Biochemist: One target residue stands out: a helical lysine that hydrogen-bonds to the binder's backbone where its first helix turns into a loop. The target is a putative pre-16S rRNA nuclease, possibly just one domain.

Target sequence: MKRYIALDIGDVRIGVARSDIMGIIASPLETINRKKVKSVKRIAEICKENDTNLVVVGIPKSLDGEEKRQAEKVREYIEKLKKEIENLEIIEVDERFSTVIADNILKELNKNGAIEKRKVVDKVAASIILQTYLDMKK

Starting minibinder: QESESEREREERIIRIAIEILIRFAKYMNDLRFMIVREALSTKDDELLQIASRILDTFDEIFQILDEILEKLQERLEELSQ

Backbone model:
């Protein structure tokens, strides 16, 4: 049995979540500050520490130009991950499949807000992405 | 035969424990999301810091739950051979 890792890839920070060993429950793991840490290397370490190459990534659905550009940035980052992490298996999740509560939280990620609100949202965003995938696998 | 009955009882208890822990973890995730939603409704930084500490405590609890689930799953696999 393998754990799943999920990434909420942002410009400044990447949220990381992890599943339990049975792949049923998602929980937050850490937040990577891209300005302070070589994020690709840290993600490789996380995968090794958790004995997994299964990485779930949330892809913003493009309905306008801004979301399309963000999705392109995320896919470019994924290609960088694939080049640096051997045998990486990327699983893309459409964020629109989340529950109503999870969707409301994810919408707050796209809003300008107080720094403290972003810190709270960042703690759960990756776990929402991962739980969405785990629930769809049933 | 006595040993087989003991293994069957232990396997059943482990399966029940796993089910309980998974239900508990799902309920805690629901509470986590509710805490975040309520925190987003305030502009009081002190309340946001309290919410953040509660979420950190939940993360610690999940780490313990994860360790227990892993041990239970390993034992279950041993019993199933």
């Amino acid at each position: 049995m393998k754990r799943y890792i999920a990434l909420d890839i942002g410009d400044v920070r990447i949220g990381v979540a992890r599943s339990d060993i049975m792949g049923i429950i998602a929980s937050p793991l850490e937040t990577i500050n891209r300005k302070k840490v070589k994020s690709v290397k840290r993600i490789a370490e996380i995968c090794k520490e958790n004995d997994t190459n299964l990485v779930v990534v949330g892809i913003p659905k493009s309905l306008d130009g801004e979301e399309k550009r963000q999705a392109e940035k995320v896919r470019e980052y994924i290609e960088k991950l694939k080049k640096e992490i051997e045998n990486l298996e990327i699983i893309e999740v459409d964020e629109r499949f989340s529950t109503v509560i999870a969707d409301n939280i994810l919408k707050e990620l796209n809003k300008n807000g107080a720094i403290e609100k972003r810190k709270v949202v960042d703690k759960v965003a990756a776990s929402i992405i991962l739980q969405t995938y785990l629930d769809m696998k049933k | 035969q006595e040993s087989e009955s003991e293994r069957e009882r232990e396997e059943r208890i482990i399966r029940i424990a796993i089910e309980i822990l998974i239900r508990f973890a799902k309920y805690m995730n629901d509470l986590r999301f509710m805490i975040v939603r309520e925190a987003l409704s305030t502009k009081d930084d002190e309340l946001l810091q309290i919410a953040s500490r509660i979420l950190d405590t939940f993360d610690e609890i999940f780490q313990i739950l994860d360790e227990i689930l892993e041990k239970l799953q390993e034992r279950l696999e041993e019993l199933s051979q």

Structural biologist: That is the target's Lys117. The binder's first helix also lies against the target's Ile25 loop and a hydrophobic patch around Val124, while its second presents acidic side chains to the target's Arg3, Arg18 and Lys123. All structures and binding changes here are computed, not measured.

Biochemist: If we introduce p.Ile22Phe and p.Leu55Met into the binder, should we expect improvement?

Structural biologist: No, expect a decline. In the first helix, Phe22 keeps isoleucine's contacts with the target's Met22, Ile24 and Ile25 and adds Asp20. In the second, Leu55 rests on the target's Lys123, whereas Met55 only grazes Val120 and Val124. Either the bulky ring or the looser packing could be responsible.

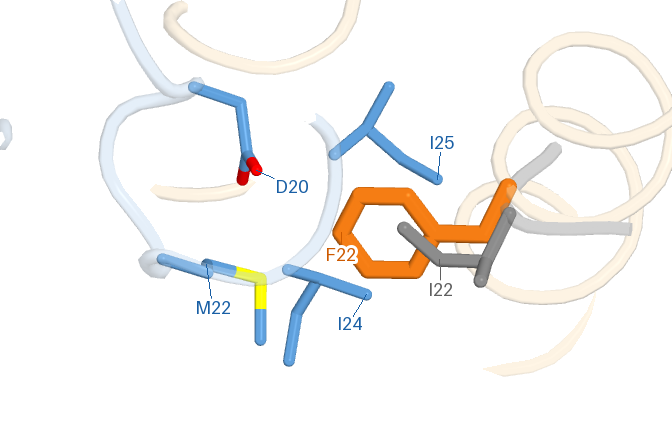
Binder mutation p.Ile22Phe, old side chain gray and new orange, with the target's Asp20, Met22, Ile24 and Ile25 in blue. In every panel, a dashed line is a polar contact in that particular model; only those that persist from model to model count as bonds in the text.

Biochemist: Assess whether a candidate with p.Lys26Arg and p.Gln73Tyr is likely to gain or lose affinity.

Structural biologist: Likely neither, so the parent sequence stays. Arg26 still lies on the target's Ile25 and adds a salt bridge to Asp135. Late in the second helix, Tyr73 keeps the target's Met22 but trades Met1 for Ile21. The binder's Ile18 and Phe62 lose some packing, perhaps offsetting the bridge.

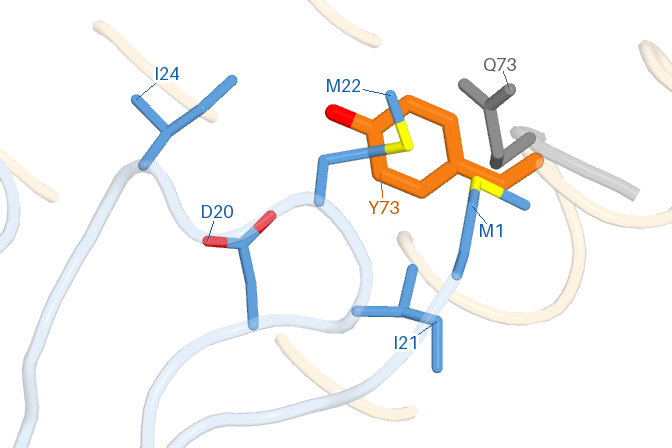
Mutation p.Gln73Tyr near the target's Met1, Ile21 and Met22.

Biochemist: Tell me whether p.Arg32Tyr, p.Asp45Gly and p.Ser52Asp together improve affinity.

Structural biologist: No, predicted affinity drops. Tyr32 covers the target's Pro28 and Val124, as arginine does. Gly45 gives up a faint contact with the target's Glu116, and residue 52 goes from brushing Lys123 to brushing Val120. The binder's Leu40 also loses some packing. Glycine may destabilize the second helix, but no mutation is isolated.

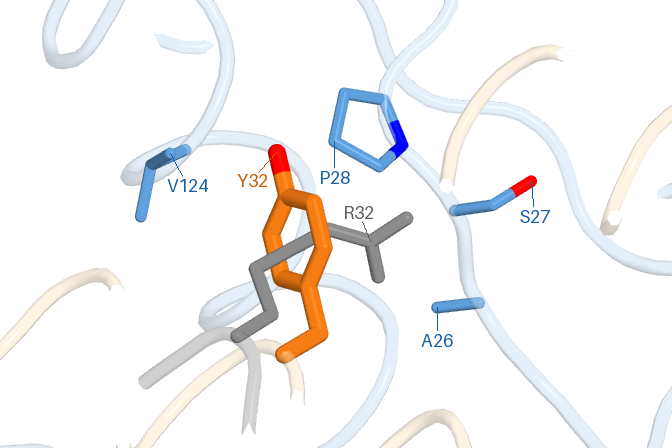
Mutation p.Arg32Tyr beside the target's Pro28 and Val124.

Biochemist: Would p.Glu2Leu, p.Arg32Met and p.Val36Ala hurt how the binder sticks?

Structural biologist: No, likely no real effect, and the parent sequence stands. Residue 2 stays off the target, and Met32 preserves arginine's packing. Val36, in the first helix, touches the target's Ile105, Val120 and Val124; alanine keeps only Val124. The binder's Ala39 and Leu40 pick up Val120, possibly compensating.

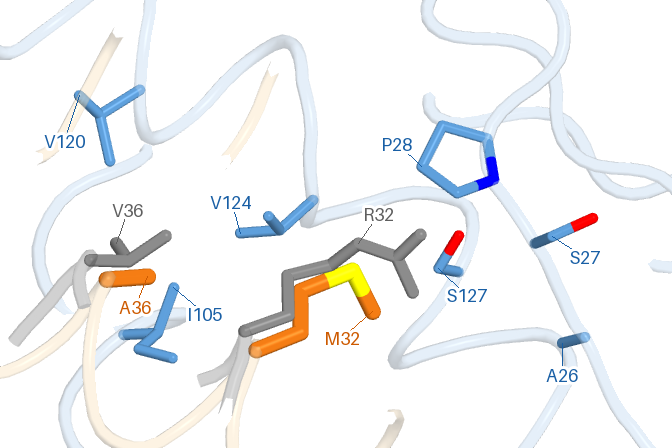
Mutations p.Arg32Met and p.Val36Ala with the target's Pro28, Ile105, Val120 and Val124.

Biochemist: With p.Ala25Leu, p.Lys26Arg and p.Lys43Asp, should we expect a better binder?

Structural biologist: Yes, improvement is expected, and this becomes the parent sequence. Leu25 puts a larger hydrophobic group on the target's Ile25. Arg26 again reaches the target's Asp135, though close to the like-charged Lys138. In the binder's loop, Lys43 has no steady partner, while Asp43 forms a salt bridge with the target's Lys117. That charge reversal makes chemical sense, but the credit belongs to the set.

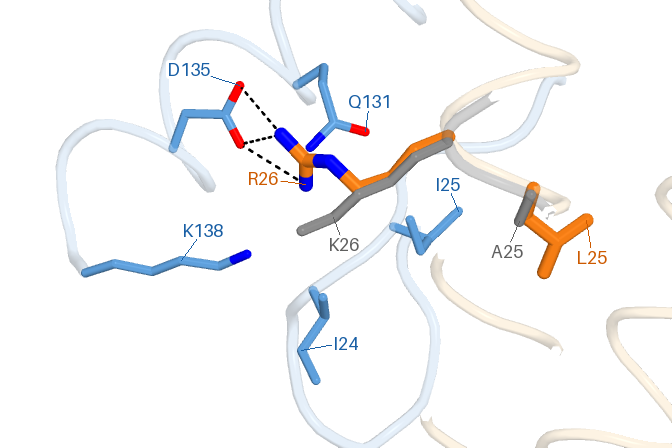
Mutations p.Lys26Arg and p.Ala25Leu near the target's Ile25, Asp135 and Lys138.

Biochemist: Is a candidate with p.Asp66Gln and p.Glu70Trp likely to gain or lose affinity?

Structural biologist: Likely to lose it. These second-helix acids form salt bridges, Asp66 with the target's Arg18 and Glu70 with Arg3. Gln66 instead hydrogen-bonds to the target's Ser27 and Ile25 backbone, and Trp70 lies against Arg3, Arg18 and Asp20. I infer that neutral contacts are poor substitutes for charge pairing here.

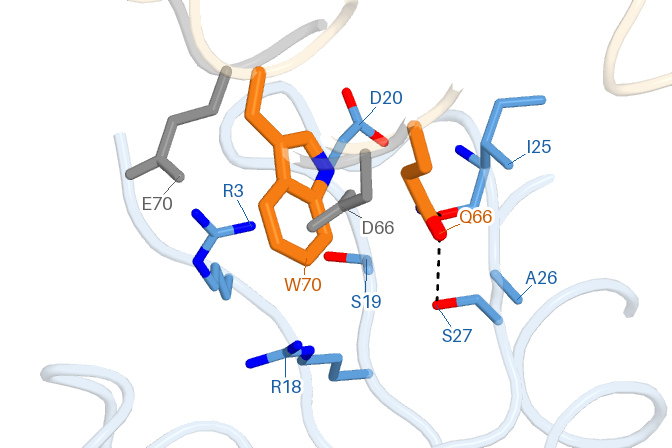
Mutations p.Asp66Gln and p.Glu70Trp among the target's Arg3, Arg18, Asp20 and Ser27.

Biochemist: Do p.Leu40Gly and p.Glu77Gln improve affinity?

Structural biologist: No, modelled affinity falls. At the end of the first helix, Leu40 nestles against the target's Glu108, Lys117 and Val121. Glycine retains only the backbone hydrogen bond to Lys117. Residue 77 touches the target's Met1 either way, so the missing side chain at 40 seems the likelier cause.

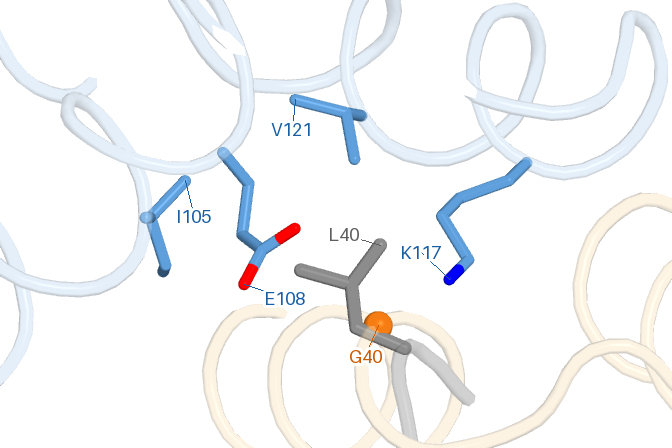
Mutation p.Leu40Gly with the target's Ile105, Glu108, Lys117 and Val121.

Biochemist: Would p.Val36Ala on its own hurt?

Structural biologist: No, it should help, actually, and it joins the parent sequence. Alanine keeps the target's Ile105 and Val124 while releasing Val120 and Val121. Meanwhile the binder's Leu40 gains Val120, Leu55 gains Val124 and Gln49 gains Glu116. A smaller side chain may let its neighbors settle closer, although the earlier combination containing it shows no net benefit.

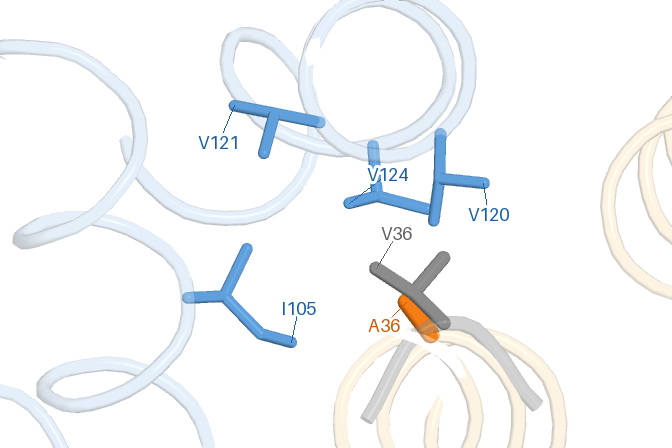
Mutation p.Val36Ala facing the target's Ile105, Val120, Val121 and Val124.

Biochemist: If we introduce p.Ala36Asp and p.Asp66Met, should the binder improve?

Structural biologist: No, expect it to weaken. Asp36 brings a charge to the target's hydrophobic patch and only skims Val120 and Val124. Met66 exchanges the Arg18 salt bridge and Ser27 hydrogen bond for packing on the target's Asp20 and Ile25. The whole binder shifts, and either mismatch could contribute.

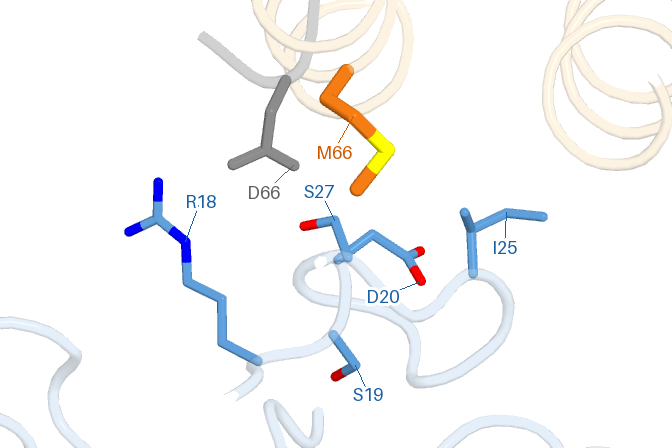
Mutation p.Asp66Met near the target's Arg18, Asp20, Ile25 and Ser27.

Biochemist: Assess p.Gln73Met: gain or loss?

Structural biologist: A likely loss. In this parent sequence, Gln73 hydrogen-bonds to the target's Asp20 and Ile21 backbone. Methionine still touches the target's Ile21 and Met22 but cannot replace those bonds, which plausibly explains the decline.

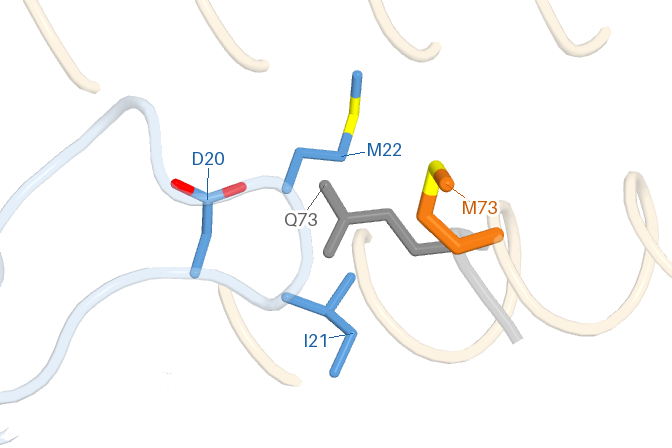
Mutation p.Gln73Met beside the target's Asp20, Ile21 and Met22.

Biochemist: Tell me whether p.Ser52Leu with p.Phe62Thr improves affinity.

Structural biologist: No, predicted affinity is steady, so neither is kept. Both sit in the second helix. Leu52 packs against the target's Lys119, Val120 and Lys123, which serine hardly reaches. Phe62 covers the target's Ile25, Ser27 and Pro28, while threonine just brushes Ser27. The gain and loss may cancel.

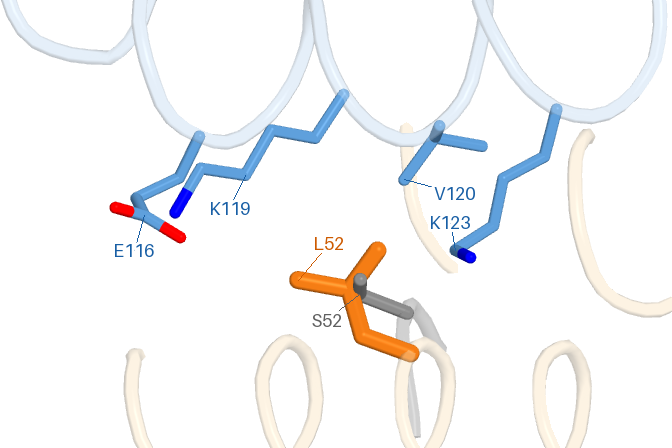
Mutation p.Ser52Leu against the target's Lys119, Val120 and Lys123.

Biochemist: Would p.Arg32Ile and p.Leu40Ile hurt binding?

Structural biologist: No, they should help, and both enter the parent sequence. Ile32 stays on the target's Pro28 without arginine's hydrogen bond to the Lys123 backbone. Ile40 keeps the target's Ile105, Glu108 and the Lys117 hydrogen bond, but leaves Val120 and Val121. Elsewhere the binder's Asp59 gains a salt bridge to Arg18, while Arg26 loses its bridge to Asp135. The local contacts don't explain the improvement.

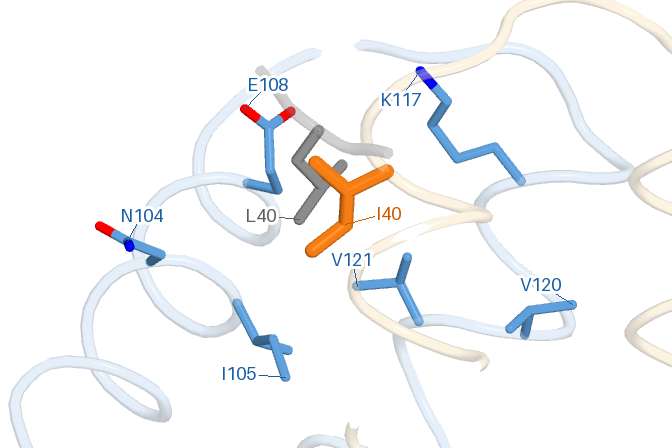
Mutation p.Leu40Ile with the target's Ile105, Glu108, Lys117 and Val121.

Biochemist: Should we expect improvement from p.Glu11Lys?

Structural biologist: No, expect no meaningful change, and it isn't kept. Neither side chain at this early first-helix position makes steady contact with the target, which probably explains why reversing the charge matters so little.

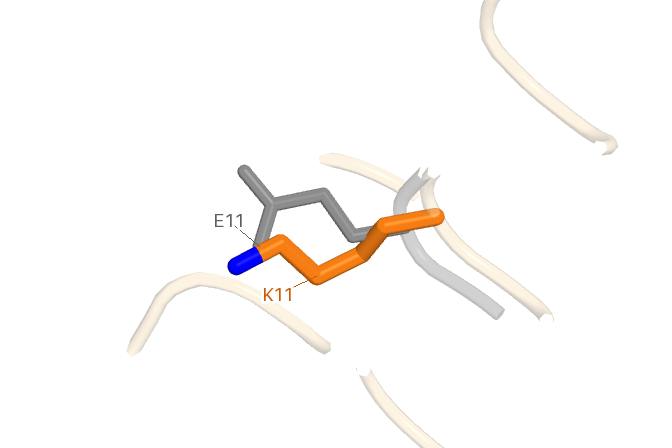
Mutation p.Glu11Lys, with no target residue close enough to draw.

Biochemist: On the current parent sequence, is p.Gln73Met likely to gain or lose affinity?

Structural biologist: Likely neither, so glutamine stays. Here Gln73 simply rests on the target's Met1 and Met22, and methionine does the same. The earlier hydrogen bonds are already absent, which suggests that this mutation's cost depends on what glutamine is doing in each background.

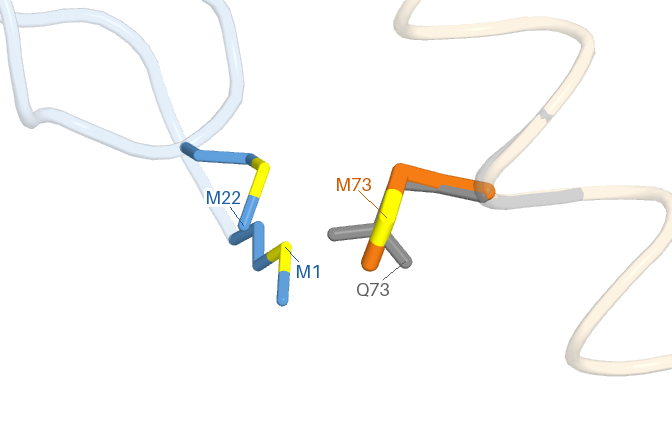
Mutation p.Gln73Met beside the target's Met1 and Met22.

Biochemist: Does p.Ile32Met together with p.Gln73Met improve affinity?

Structural biologist: No, computed affinity drops. Residue 73 keeps its contacts, and Met32 adds the target's Val124 to Pro28. However, the binder's Asp59 loses its bridge to Arg18, and Thr42 its backbone bond to Lys117. Since p.Gln73Met alone is neutral here, suspicion falls on Met32. Compact isoleucine may seat this parent sequence better, though methionine is tolerated in an earlier combination.

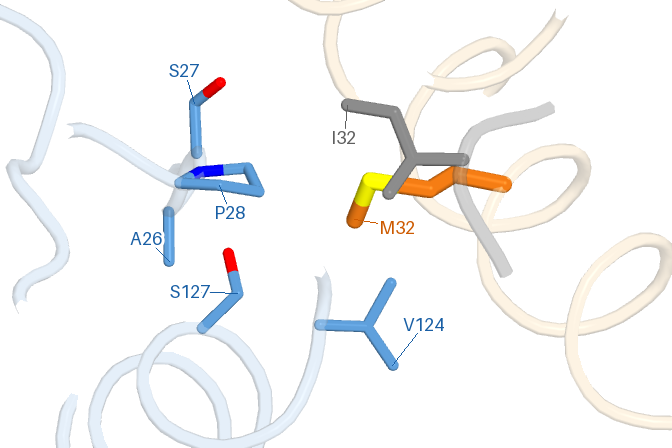
Mutation p.Ile32Met near the target's Pro28 and Val124.

Biochemist: Would p.Glu70Thr with p.Gln73Met hurt?

Structural biologist: Yes, it's predicted to hurt. Glu70 forms a salt bridge with the target's Arg3 and touches Ile21; threonine offers only a hydrogen bond to Arg3. Met73 again matches glutamine's contacts, so the lost charge is the probable cause, consistent with the candidate carrying Trp70.

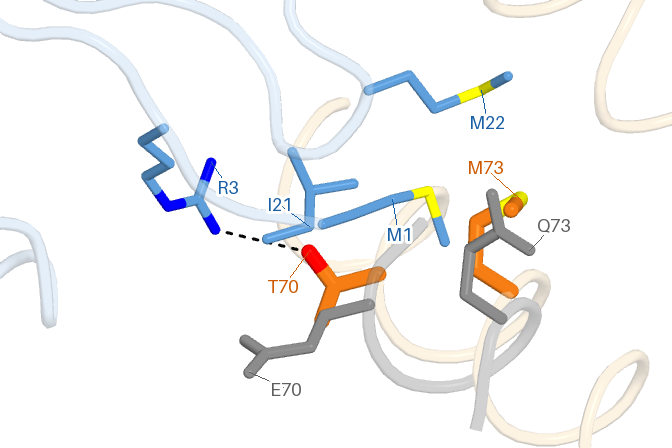
Mutations p.Gln73Met and p.Glu70Thr with the target's Met1, Arg3, Ile21 and Met22.

Biochemist: Which design comes out best overall?

Structural biologist: The one carrying p.Ala25Leu, p.Lys26Arg, p.Arg32Ile, p.Val36Ala, p.Leu40Ile and p.Lys43Asp. It is predicted to bind far better than the start, with a confidently modelled interface.

Final sequence: QESESEREREERIIRIAIEILIRFLRYMNDLIFMIAREAISTDDDELLQIASRILDTFDEIFQILDEILEKLQERLEELSQ

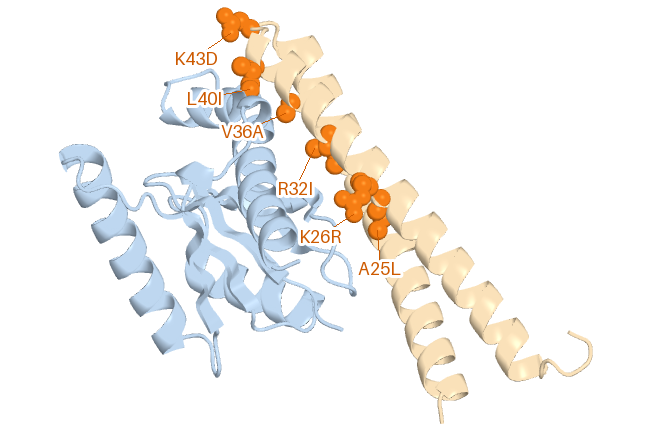
The final complex, target pale blue and binder pale orange, with side chains that differ from the start as orange spheres.

Biochemist: So what does this target want from a binder?

Structural biologist: The predictions favor a hydrophobic first helix with carefully sized side chains: Ile22 and Leu25 on the target's loop from Met22 to Ile25, Ile32 on Pro28, Phe33 and a small Ala36 on Val124, and Ile40 on Ile105. Around that, they favor acids facing the target's basic residues: Asp43 at Lys117, Asp56 at Lys123, and Asp59, Asp66 and Glu70 at Arg18 and Arg3.

They argue against neutralizing binder positions 66 and 70, placing a charge at 36, stripping the side chain from 40, or replacing Gln73 where it makes hydrogen bonds. Most of these lessons rest on combined mutations, so they remain inferences.